# Antibody Fv variants against the RecR Toprim domain

The target was the Toprim domain of recombination protein RecR from Mycolicibacterium smegmatis.

Target sequence: SLVCVVEEPKDVQAVERTREFRGRYHVLGGALDPLSGIGPEQLRIRELLNRIGERVEGVDVAEVIIATDPNTEGEATATYLVRMLRDIPGLTVTRIASGLP

Starting Fv, numbered sequentially along each chain: VH: QVQLQQSGPRLVRPSQTLSLTCAISGDSVSSQTVIWSWIRQSPSRGLEWLGRTYADKKWYNDYAVSVKSRITVNPDTSRNQFTLQLNSVTPEDTALYYCARSQGDSLIPWIDYFDYWGQGTLVTVSS VL: QSALTQPASVSGSPGQSITISCTGTSSDLVWLVFVNWYQQHPDKAPKVLLYEATERPSGVSSRFSGSKSGNTASLTISGLQAEDQADYHCSSQDVAGKFVFGGGTKLTVL

A model of the two together, with the target as the first chain:
């Protein structure tokens, strides 16, 4: 199945407006920001890894879409997650913008 | 080439503060893509990362949970070095202490490997 | 107890291939991420051999290779040589971005 990763709860609506997305959402609770001291510890990354490892009705997670904002913090977050997840067997990781300008 | 040269006392009494210095040549302690760490090694615990400091317009620190209440890692830009201070030491803090560098992406400074290490300083904590 | 489990020792003869495993021991490490491998000769600081499980920095022999499956990473040394006799350490990062190390493996070349 599919998990779409967003920064904040409000971003779910931005992704839903595409009408093509039919998966579950994971809300990180923010974005990485070294300048403000916001590192991986402050985000729901453990919860994401656990979600990826769970089976829901016997189905593994096969794809993660990273839909953080198209700005410096969102790109840092996406780069970090892609590098963290890309060598997990059977998992496809894709980066898209959350729909913000 | 980058070289890390350590200095500091080899014997520290229990309850005192362990202080070590890591002098840097061939790089700057304030380099934005670089992270400076302290790591220690003992027969009972193996390698143990203690903490790091790095500059990204201001200074940031991150410490291992096991020592978070007792540790401080400080940069010194004027001498191009960084220091370890570990308070209230016990014999369990006896170890070979290393400073080390990791080079991260400017966007994600938390992920990389330790490419340069100091020579090591064996610190014994005993009466 | 180390967050990553490695065998305490391994041995091999010159020319053989050997593999050293690194397995997560914490419930917080469902998947090993950002796995690095370090070689440490006696009285020397560790030296990186692999990063991100499989990547070799410039200057590291292609005899060193890595793989990862689930919660276990492996370092393989092919064409074993006398100078490969050393301690080998794996490392990973927890979900907070903090480094964790394995207990180390002593490789003896017979």
């Amino acid at each position: 199945s599919l998990v779409c990763v967003v920064e904040e709860p409000k971003d779910v609506q931005a992704v839903e407006r595409t009408r093509e997305f039919r998966g579950r959402y994971h809300v990180l609770g923010g974005a990485l920001d070294p300048l403000s001291g916001i590192g991986p510890e402050q985000l729901r990354i453990r919860e994401l890894l656990n979600r990826i490892g769970e089976r829901v009705e016997g189905v593994d997670v096969a794809e993660v879409i990273i839909a953080t904002d198209p700005n410096t913090e969102g790109e840092a977050t996406a780069t970090y997650l892609v590098r963290m997840l890309r060598d997990i067997p059977g998992l496809t990781v894709t980066r898209i913008a959350s729909g913000l300008p | 080439q980058v070289q890390l040269q350590q200095s500091g006392p080899r014997l520290v009494r229990p309850s005192q503060t362990l202080s070590l210095t890591c002098a840097i040549s061939g790089d700057s302690v304030s380099s934005q893509t670089v992270i400076w760490s302290w790591i220690r090694q003992s027969p009972s615990r193996g390698l143990e990362w203690l903490g790091r400091t790095y500059a990204d317009k201001k200074w940031y620190n991150d410490y291992a949970v096991s020592v978070k209440s007792r540790i401080t890692v400080n940069p010194d830009t004027s001498r191009n070095q960084f220091t370890l201070q570990l308070n209230s030491v016990t014999p369990e803090d006896t170890a070979l202490y290393y400073c080390a560098r990791s080079q991260g992406d400017s966007l994600i400074p938390w992920i990389d490997y330790f490419d340069y290490w100091g020579q090591g300083t064996l610190v014994t904590v005993s009466s | 107890q180390s967050a990553l489990t490695q065998p305490a020792s391994v041995s091999g003869s010159p020319g053989q291939s050997i593999t050293i495993s690194c397995t997560g021991t914490s419930s917080d490490l469902v998947w090993l991420v950002f796995v690095n491998w370090y070689q440490q000769h006696p009285d020397k600081a560790p030296k990186v051999l692999l990063y991100e499980a499989t990547e070799r920095p410039s200057g590291v022999s292609s005899r060193f290779s890595g793989s990862k499956s689930g919660n276990t990473a492996s370092l393989t040394i092919s064409g074993l040589q006398a100078e490969d006799q050393a301690d080998y350490h794996c490392s990973s990062q927890d979900v907070a971005g903090k480094f964790v190390f394995g207990g180390g493996t002593k490789l003896t070349v017979l």

All structures and binding outcomes described here were computed, and none was measured.

## Variant 1

Heavy D56G in CDR-H2, heavy I108D in CDR-H3 and light W31S in CDR-L1 were together predicted to improve binding, and this variant became the current lead. Heavy I108 had rested against target A76, T79 and Y80, whereas the aspartate formed a salt bridge with target R83. Light S31 gave up the tryptophan's contact with target I88. Heavy G56 only grazed target L35, where the aspartate had packed, but neighbouring heavy K57 gained hydrogen bonds to target L35 and S36. Glycine may have let the loop settle closer, although no edit was tested alone.

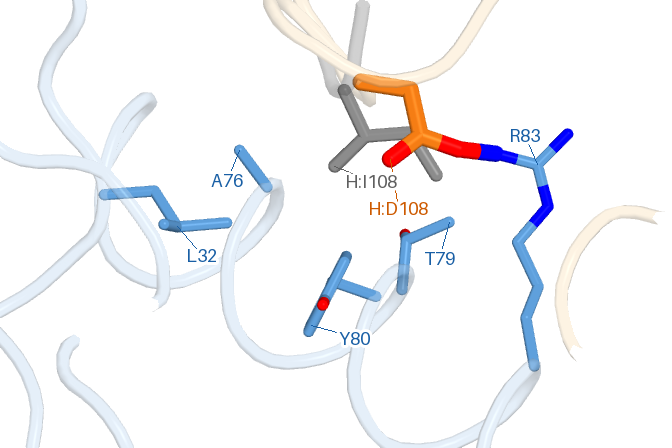
Heavy I108D beside target L32, A76, T79, Y80 and R83, with the old side chain gray, the new one orange and target residues blue. Only one of the repeated predictions is pictured each time, with dashes for its possible hydrogen bonds; the text counts only contacts that most of the models share.

## Variant 2

With light E55K in CDR-L2 and light A96D in CDR-L3, the modelled interaction got weaker, so the current lead stayed. Light position 55 made no lasting contact before or after. Light D96 lay against target E41, as the alanine had, and added a salt bridge with target R46, at the price of placing two negative charges close together. Despite some gains elsewhere, heavy I111 and light F34 lost target Y80, and light V33 lost target M84. That lost hydrophobic packing may have outweighed the new polar contacts.

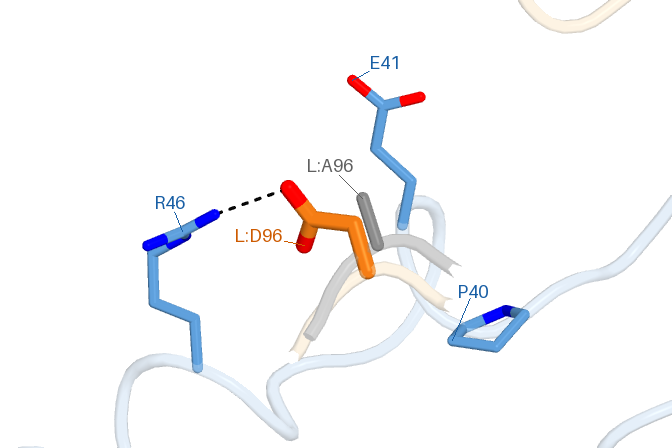
Light A96D with target P40, E41 and R46.

## Variant 3

Heavy K57W, heavy I111V and light A96E were predicted to impair binding severely and were dropped. In the current lead, heavy K57 hydrogen-bonded to target L35 and S36, heavy I111 in CDR-H3 touched target Y80, and light A96 met target E41. The variant could not be placed reliably, so its contacts were unknown. Added bulk, a shortened hydrophobic side chain and charge repulsion were all possible causes.

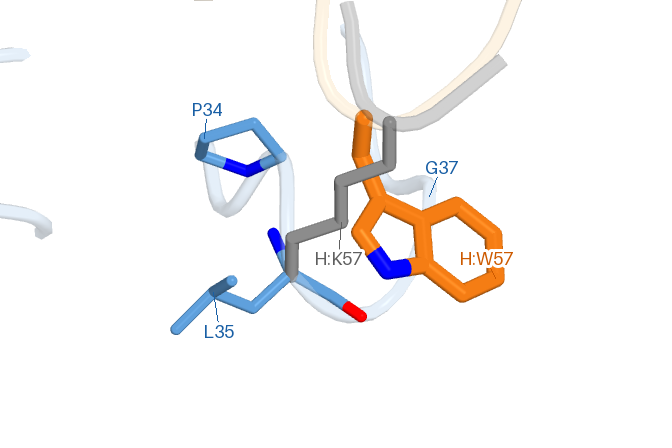
Heavy K57W with target P34, L35 and G37, the old binder superimposed on the new pose.

## Variant 4

The variant carrying light L29Y, V33M and F34Y, all in CDR-L1, was predicted to bind far more weakly and was set aside. Light L29 had contacted target L49, light V33 target M84, and light F34 target Y80 and R83. Each edit enlarged a side chain already against a target helix. Crowding was therefore plausible, but no dependable complex emerged to confirm it.

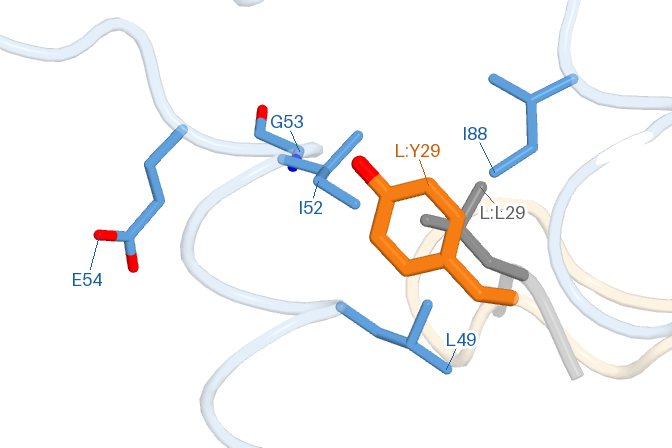
Light L29Y with target L49, I52, G53, E54 and I88.

## Variant 5

Heavy W110H in CDR-H3 and light V95W in CDR-L3 made the modelled interaction much weaker, and neither was kept. Heavy W110 had spread across target L32, P34, G39 and P40, while light V95 lay against target R46. Histidine offers a smaller, more polar ring, and tryptophan needs far more room than valine. Either mismatch could have mattered, but the new arrangement was too uncertain to interpret.

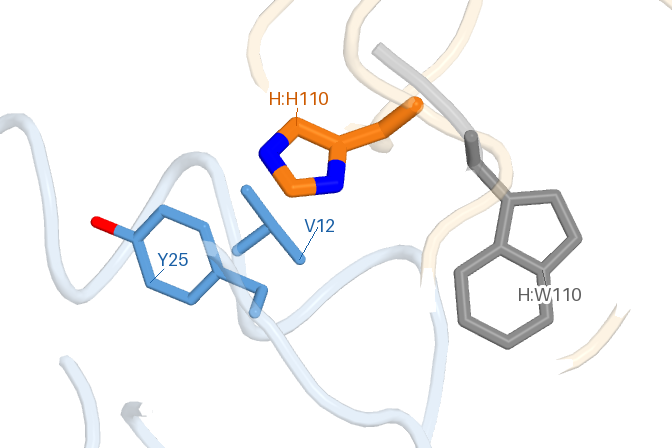
Heavy W110H with target V12 and Y25, the old binder overlaid on the new pose.

## Variant 6

Heavy W110N, light L29V and light A96S were predicted to impair binding greatly, leaving the current lead in place. All three replaced packing residues: heavy W110 on the patch around target P34 and P40, light L29 on target L49, and light A96 on target E41. No trustworthy placement was found. Asparagine cannot supply tryptophan's broad nonpolar face, which made it a reasonable suspect, though not an isolated cause.

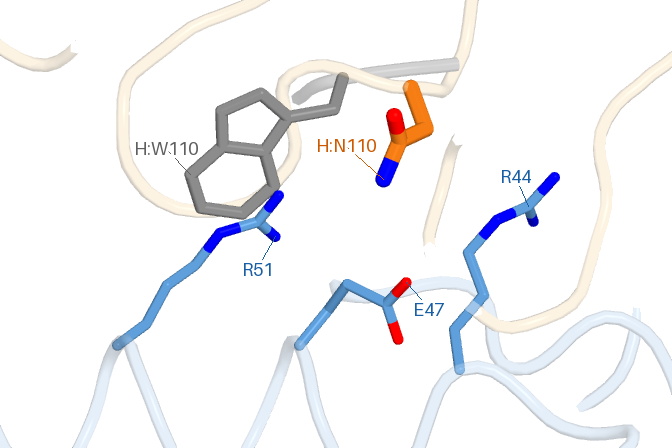
Heavy W110N with target R44, E47 and R51, the old binder superimposed on the new pose.

## Variant 7

With heavy G56Y and W110M, the Fv was predicted to bind much more weakly, and the pair was discarded. Its position on the target was unresolved. Methionine is hydrophobic, but its flexible chain may not have replaced a flat ring against target P34 and P40. Tyrosine also added bulk where heavy G56 had only brushed target L35.

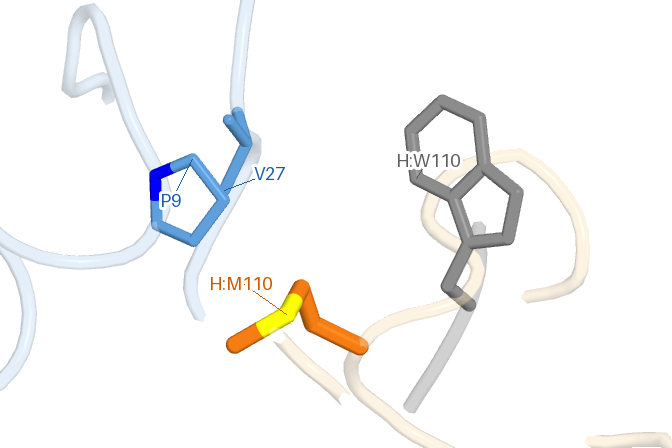
Heavy W110M with target P9 and V27, the old binder aligned to the new pose.

## Variant 8

Heavy G56L and P109D sharply weakened the modelled interaction and were not carried forward. Heavy P109 in CDR-H3 had sat against target P34, so aspartate put a charge at a nonpolar contact and removed proline's backbone restraint. Leucine took away glycine's flexibility beside target L35. Without a reliable structure, both explanations remained guesses.

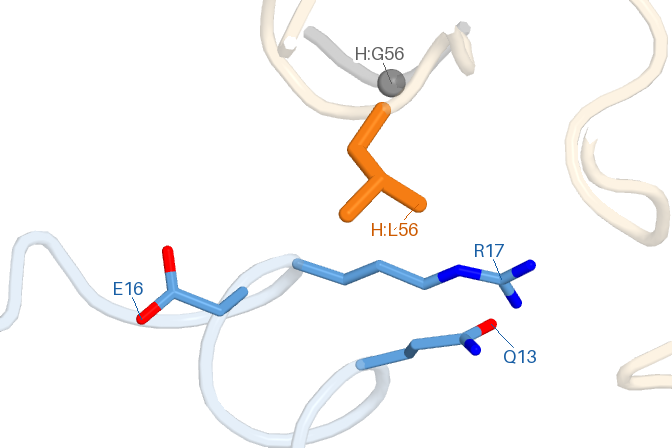
Heavy G56L with target Q13, E16 and R17, the old binder overlaid on the new pose.

## Variant 9

Heavy Y60L in CDR-H2, light V30W in CDR-L1 and light G97N in CDR-L3 left predicted binding about the same, and the current lead was retained. Heavy L60 lost the tyrosine's hydrogen bond to the target S36 backbone, but still touched target S36 and G37 and added L35. Light W30 kept the valine's contact with target L49, hydrogen-bonded to its backbone, and exchanged target M84 for G53 and I88. Light N97 rested on target P40, which the glycine had scarcely reached.

Other contacts shifted too, including loss of the salt bridge between heavy D108 and target R83. Gains and losses apparently balanced.

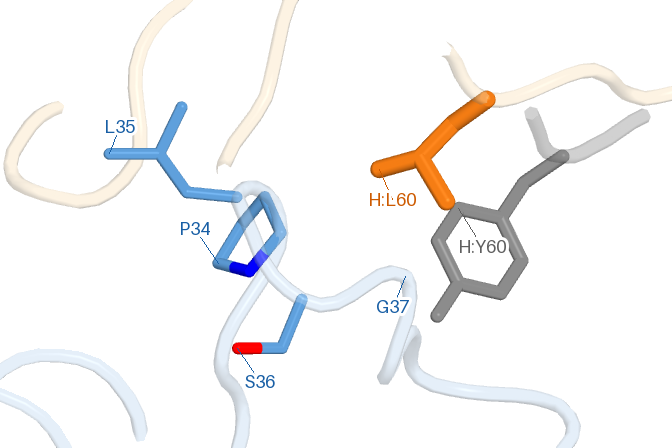
Heavy Y60L with target P34, L35, S36 and G37.

## Variant 10

Heavy G56W, light E52D and light V95I were predicted to impair binding heavily and were rejected. Light E52 in CDR-L2 had formed salt bridges with target R83 and R86, which a shorter aspartate might struggle to reach. The other edits added bulk beside target L35 and R46. The complex was too poorly defined to separate these possibilities.

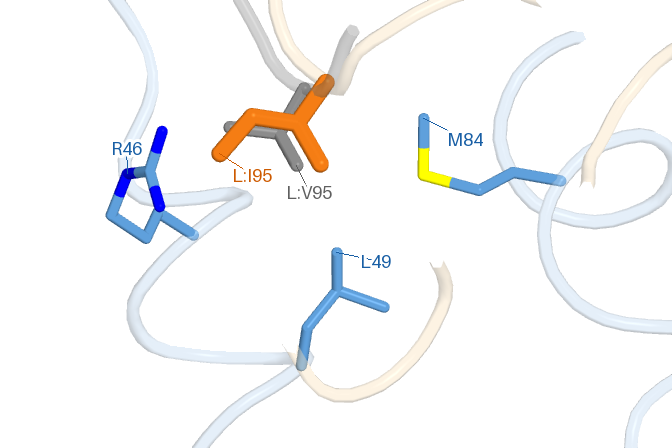
Light V95I with target R46, L49 and M84.

## Variant 11

The combination of heavy T33Y in CDR-H1, light E55K and light A96D was predicted to bind more tightly and became the current lead. Heavy T33 had made no lasting contact, whereas the tyrosine reached target P34 and L35. Light K55 stayed free of the target. Light D96 again paired with target R46 while close to the like-charged target E41, with which it now shared a backbone hydrogen bond.

Variant 2 had made the same light edits on the same lead and fared worse, so heavy T33Y accounted for the difference. Its ring probably helped by covering exposed nonpolar surface, and heavy Y54 joined it on target P34.

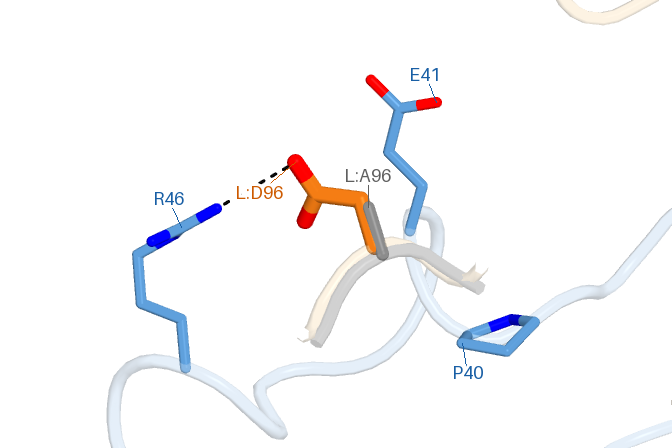
Light A96D beside target P40, E41 and R46.

## Variant 12

With heavy I35F in CDR-H1 and heavy D108I, the modelled interaction got much stronger, and this variant took over as the current lead. Heavy position 108 returned to its starting isoleucine, trading the salt bridge with target R83 for packing against target A76 and T79. Burying nonpolar surface can be worth more than an ion pair, whose partners must shed water to meet. If so here, variant 1 had advanced despite its aspartate.

Neither residue at heavy position 35 steadily touched the target, but phenylalanine may have adjusted the surrounding loops: heavy Y54 gained target G37, heavy W110 gained target I38, and heavy I111 regained target Y80. The credit could not be divided between the edits.

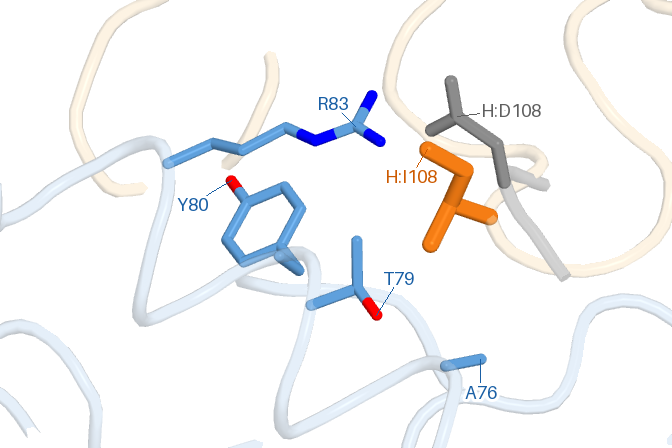
Heavy D108I with target A76, T79, Y80 and R83.

## Variant 13

Heavy V29I, heavy K57S and light L29A made little difference to predicted binding and were not adopted. Heavy position 29 in CDR-H1 had no steady contact in either form. Heavy S57 preserved the lysine's backbone hydrogen bond with target L35, an interaction that needs no particular side chain, and bonded further to that backbone. Light L29 had packed against target I52 and I88, while alanine only skimmed I88. Some heavy-chain packing on target L35 and I38 also disappeared without evident net cost.

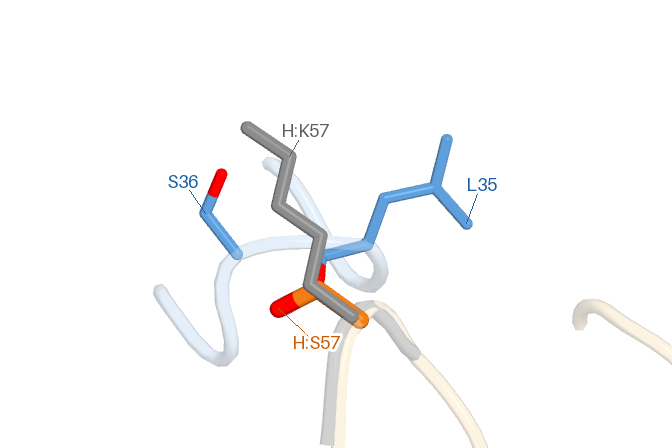
Heavy K57S with target L35 and S36.

## Variant 14

Heavy I108M and light D96R were predicted to impair binding, so the current lead held. Methionine kept the isoleucine's contact with target T79 but touched target R83 instead of A76. Light R96 still lay against target E41, now without the charge conflict, but it placed a positive charge beside target R46 where the salt bridge had been. Either that repulsion or a poorer fit of methionine on the helix could have been responsible. Packing on target G37, I38 and M84 was also reduced.

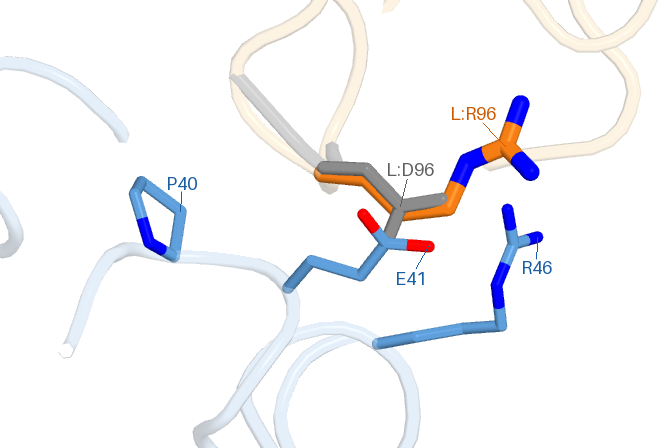
Light D96R with target P40, E41 and R46.

## Variant 15

With heavy K57S and light L29A, the modelled interaction was essentially unchanged, and the current lead remained. Heavy S57 again kept the backbone hydrogen bond to target L35 and added to it, while light A29 lost the leucine's hold on target I52 and I88. The edits may each have been neutral, or may have offset one another. The similar result in variant 13 suggested that heavy V29I had contributed little.

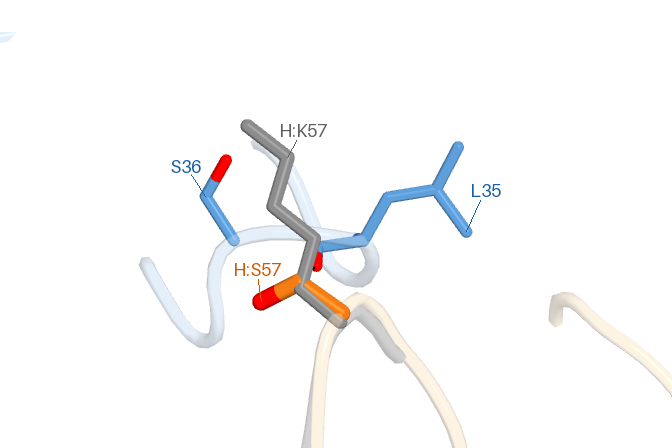
Heavy K57S beside target L35 and S36.

## Variant 16

The variant with heavy G56L, heavy Y60S and light V95D was predicted to bind far more weakly and was not kept. Heavy L56 packed against target P34, which glycine had only grazed, but heavy Y33 lost target P34 and L35, and heavy Q32 also lost target L35. The leucine may have displaced them. Heavy S60 retained none of the tyrosine's contacts with target S36 and G37.

Light V95 had touched target I45, R46 and L49. Aspartate gained a salt bridge and a backbone hydrogen bond with target R46 but lost L49, and its charge may have been costly in that partly nonpolar site.

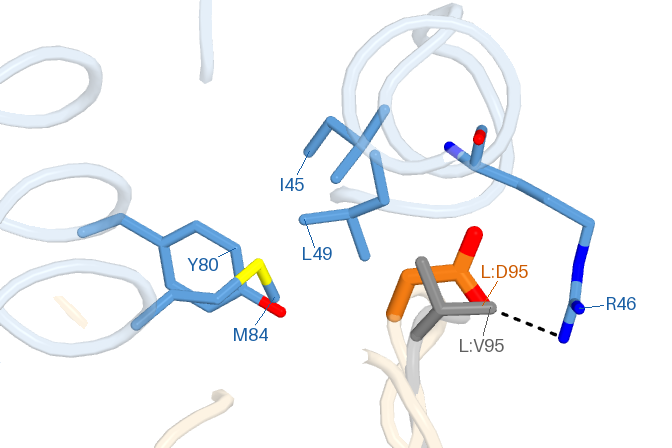
Light V95D with target I45, R46, L49, Y80 and M84.

## The final design

Variant 12 was the best overall and was predicted to bind far more tightly than the starting Fv. It differed from the start by heavy T33Y, I35F and D56G and light W31S, E55K and A96D, and its interface was modelled with confidence.

Final sequence: VH: QVQLQQSGPRLVRPSQTLSLTCAISGDSVSSQYVFWSWIRQSPSRGLEWLGRTYAGKKWYNDYAVSVKSRITVNPDTSRNQFTLQLNSVTPEDTALYYCARSQGDSLIPWIDYFDYWGQGTLVTVSS VL: QSALTQPASVSGSPGQSITISCTGTSSDLVSLVFVNWYQQHPDKAPKVLLYEATKRPSGVSSRFSGSKSGNTASLTISGLQAEDQADYHCSSQDVDGKFVFGGGTKLTVL

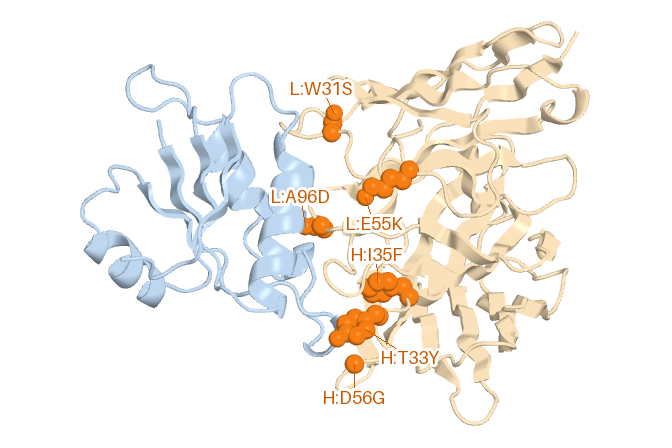
The whole final complex, with the target pale blue, the binder pale orange and side chains that differ from the start as orange spheres.

## What this target wants from a binder

The predictions favored broad ring surfaces over the target stretch from L32 to P40. Heavy Y33 on target P34 and L35 had the clearest individual support, and heavy Y54, Y60, P109 and W110 covered more of the patch. Every variant that replaced heavy W110 or enlarged heavy G56 was predicted to bind far more weakly, although each carried other edits. Heavy position 57 bonded through its backbone as either lysine or serine, and heavy position 60 kept its packing as leucine but not as serine.

Along the target helix from A76 to M84, the predictions favored hydrophobic side chains: isoleucine at heavy 108 and 111, with light V33 and F34. Compact light V95 suited target I45, R46 and L49. Around this packing, light E52 paired with target R83, light K68 with target D87, light K98 with target E41, and light D96 with target R46. Light D96 looked like a compromise, because either charge there met a like-charged target neighbour.

The modelled results argued against shrinking heavy W110, crowding heavy position 56 or light position 95, enlarging light positions 29, 33 and 34 together, and giving up nonpolar packing simply to gain a salt bridge.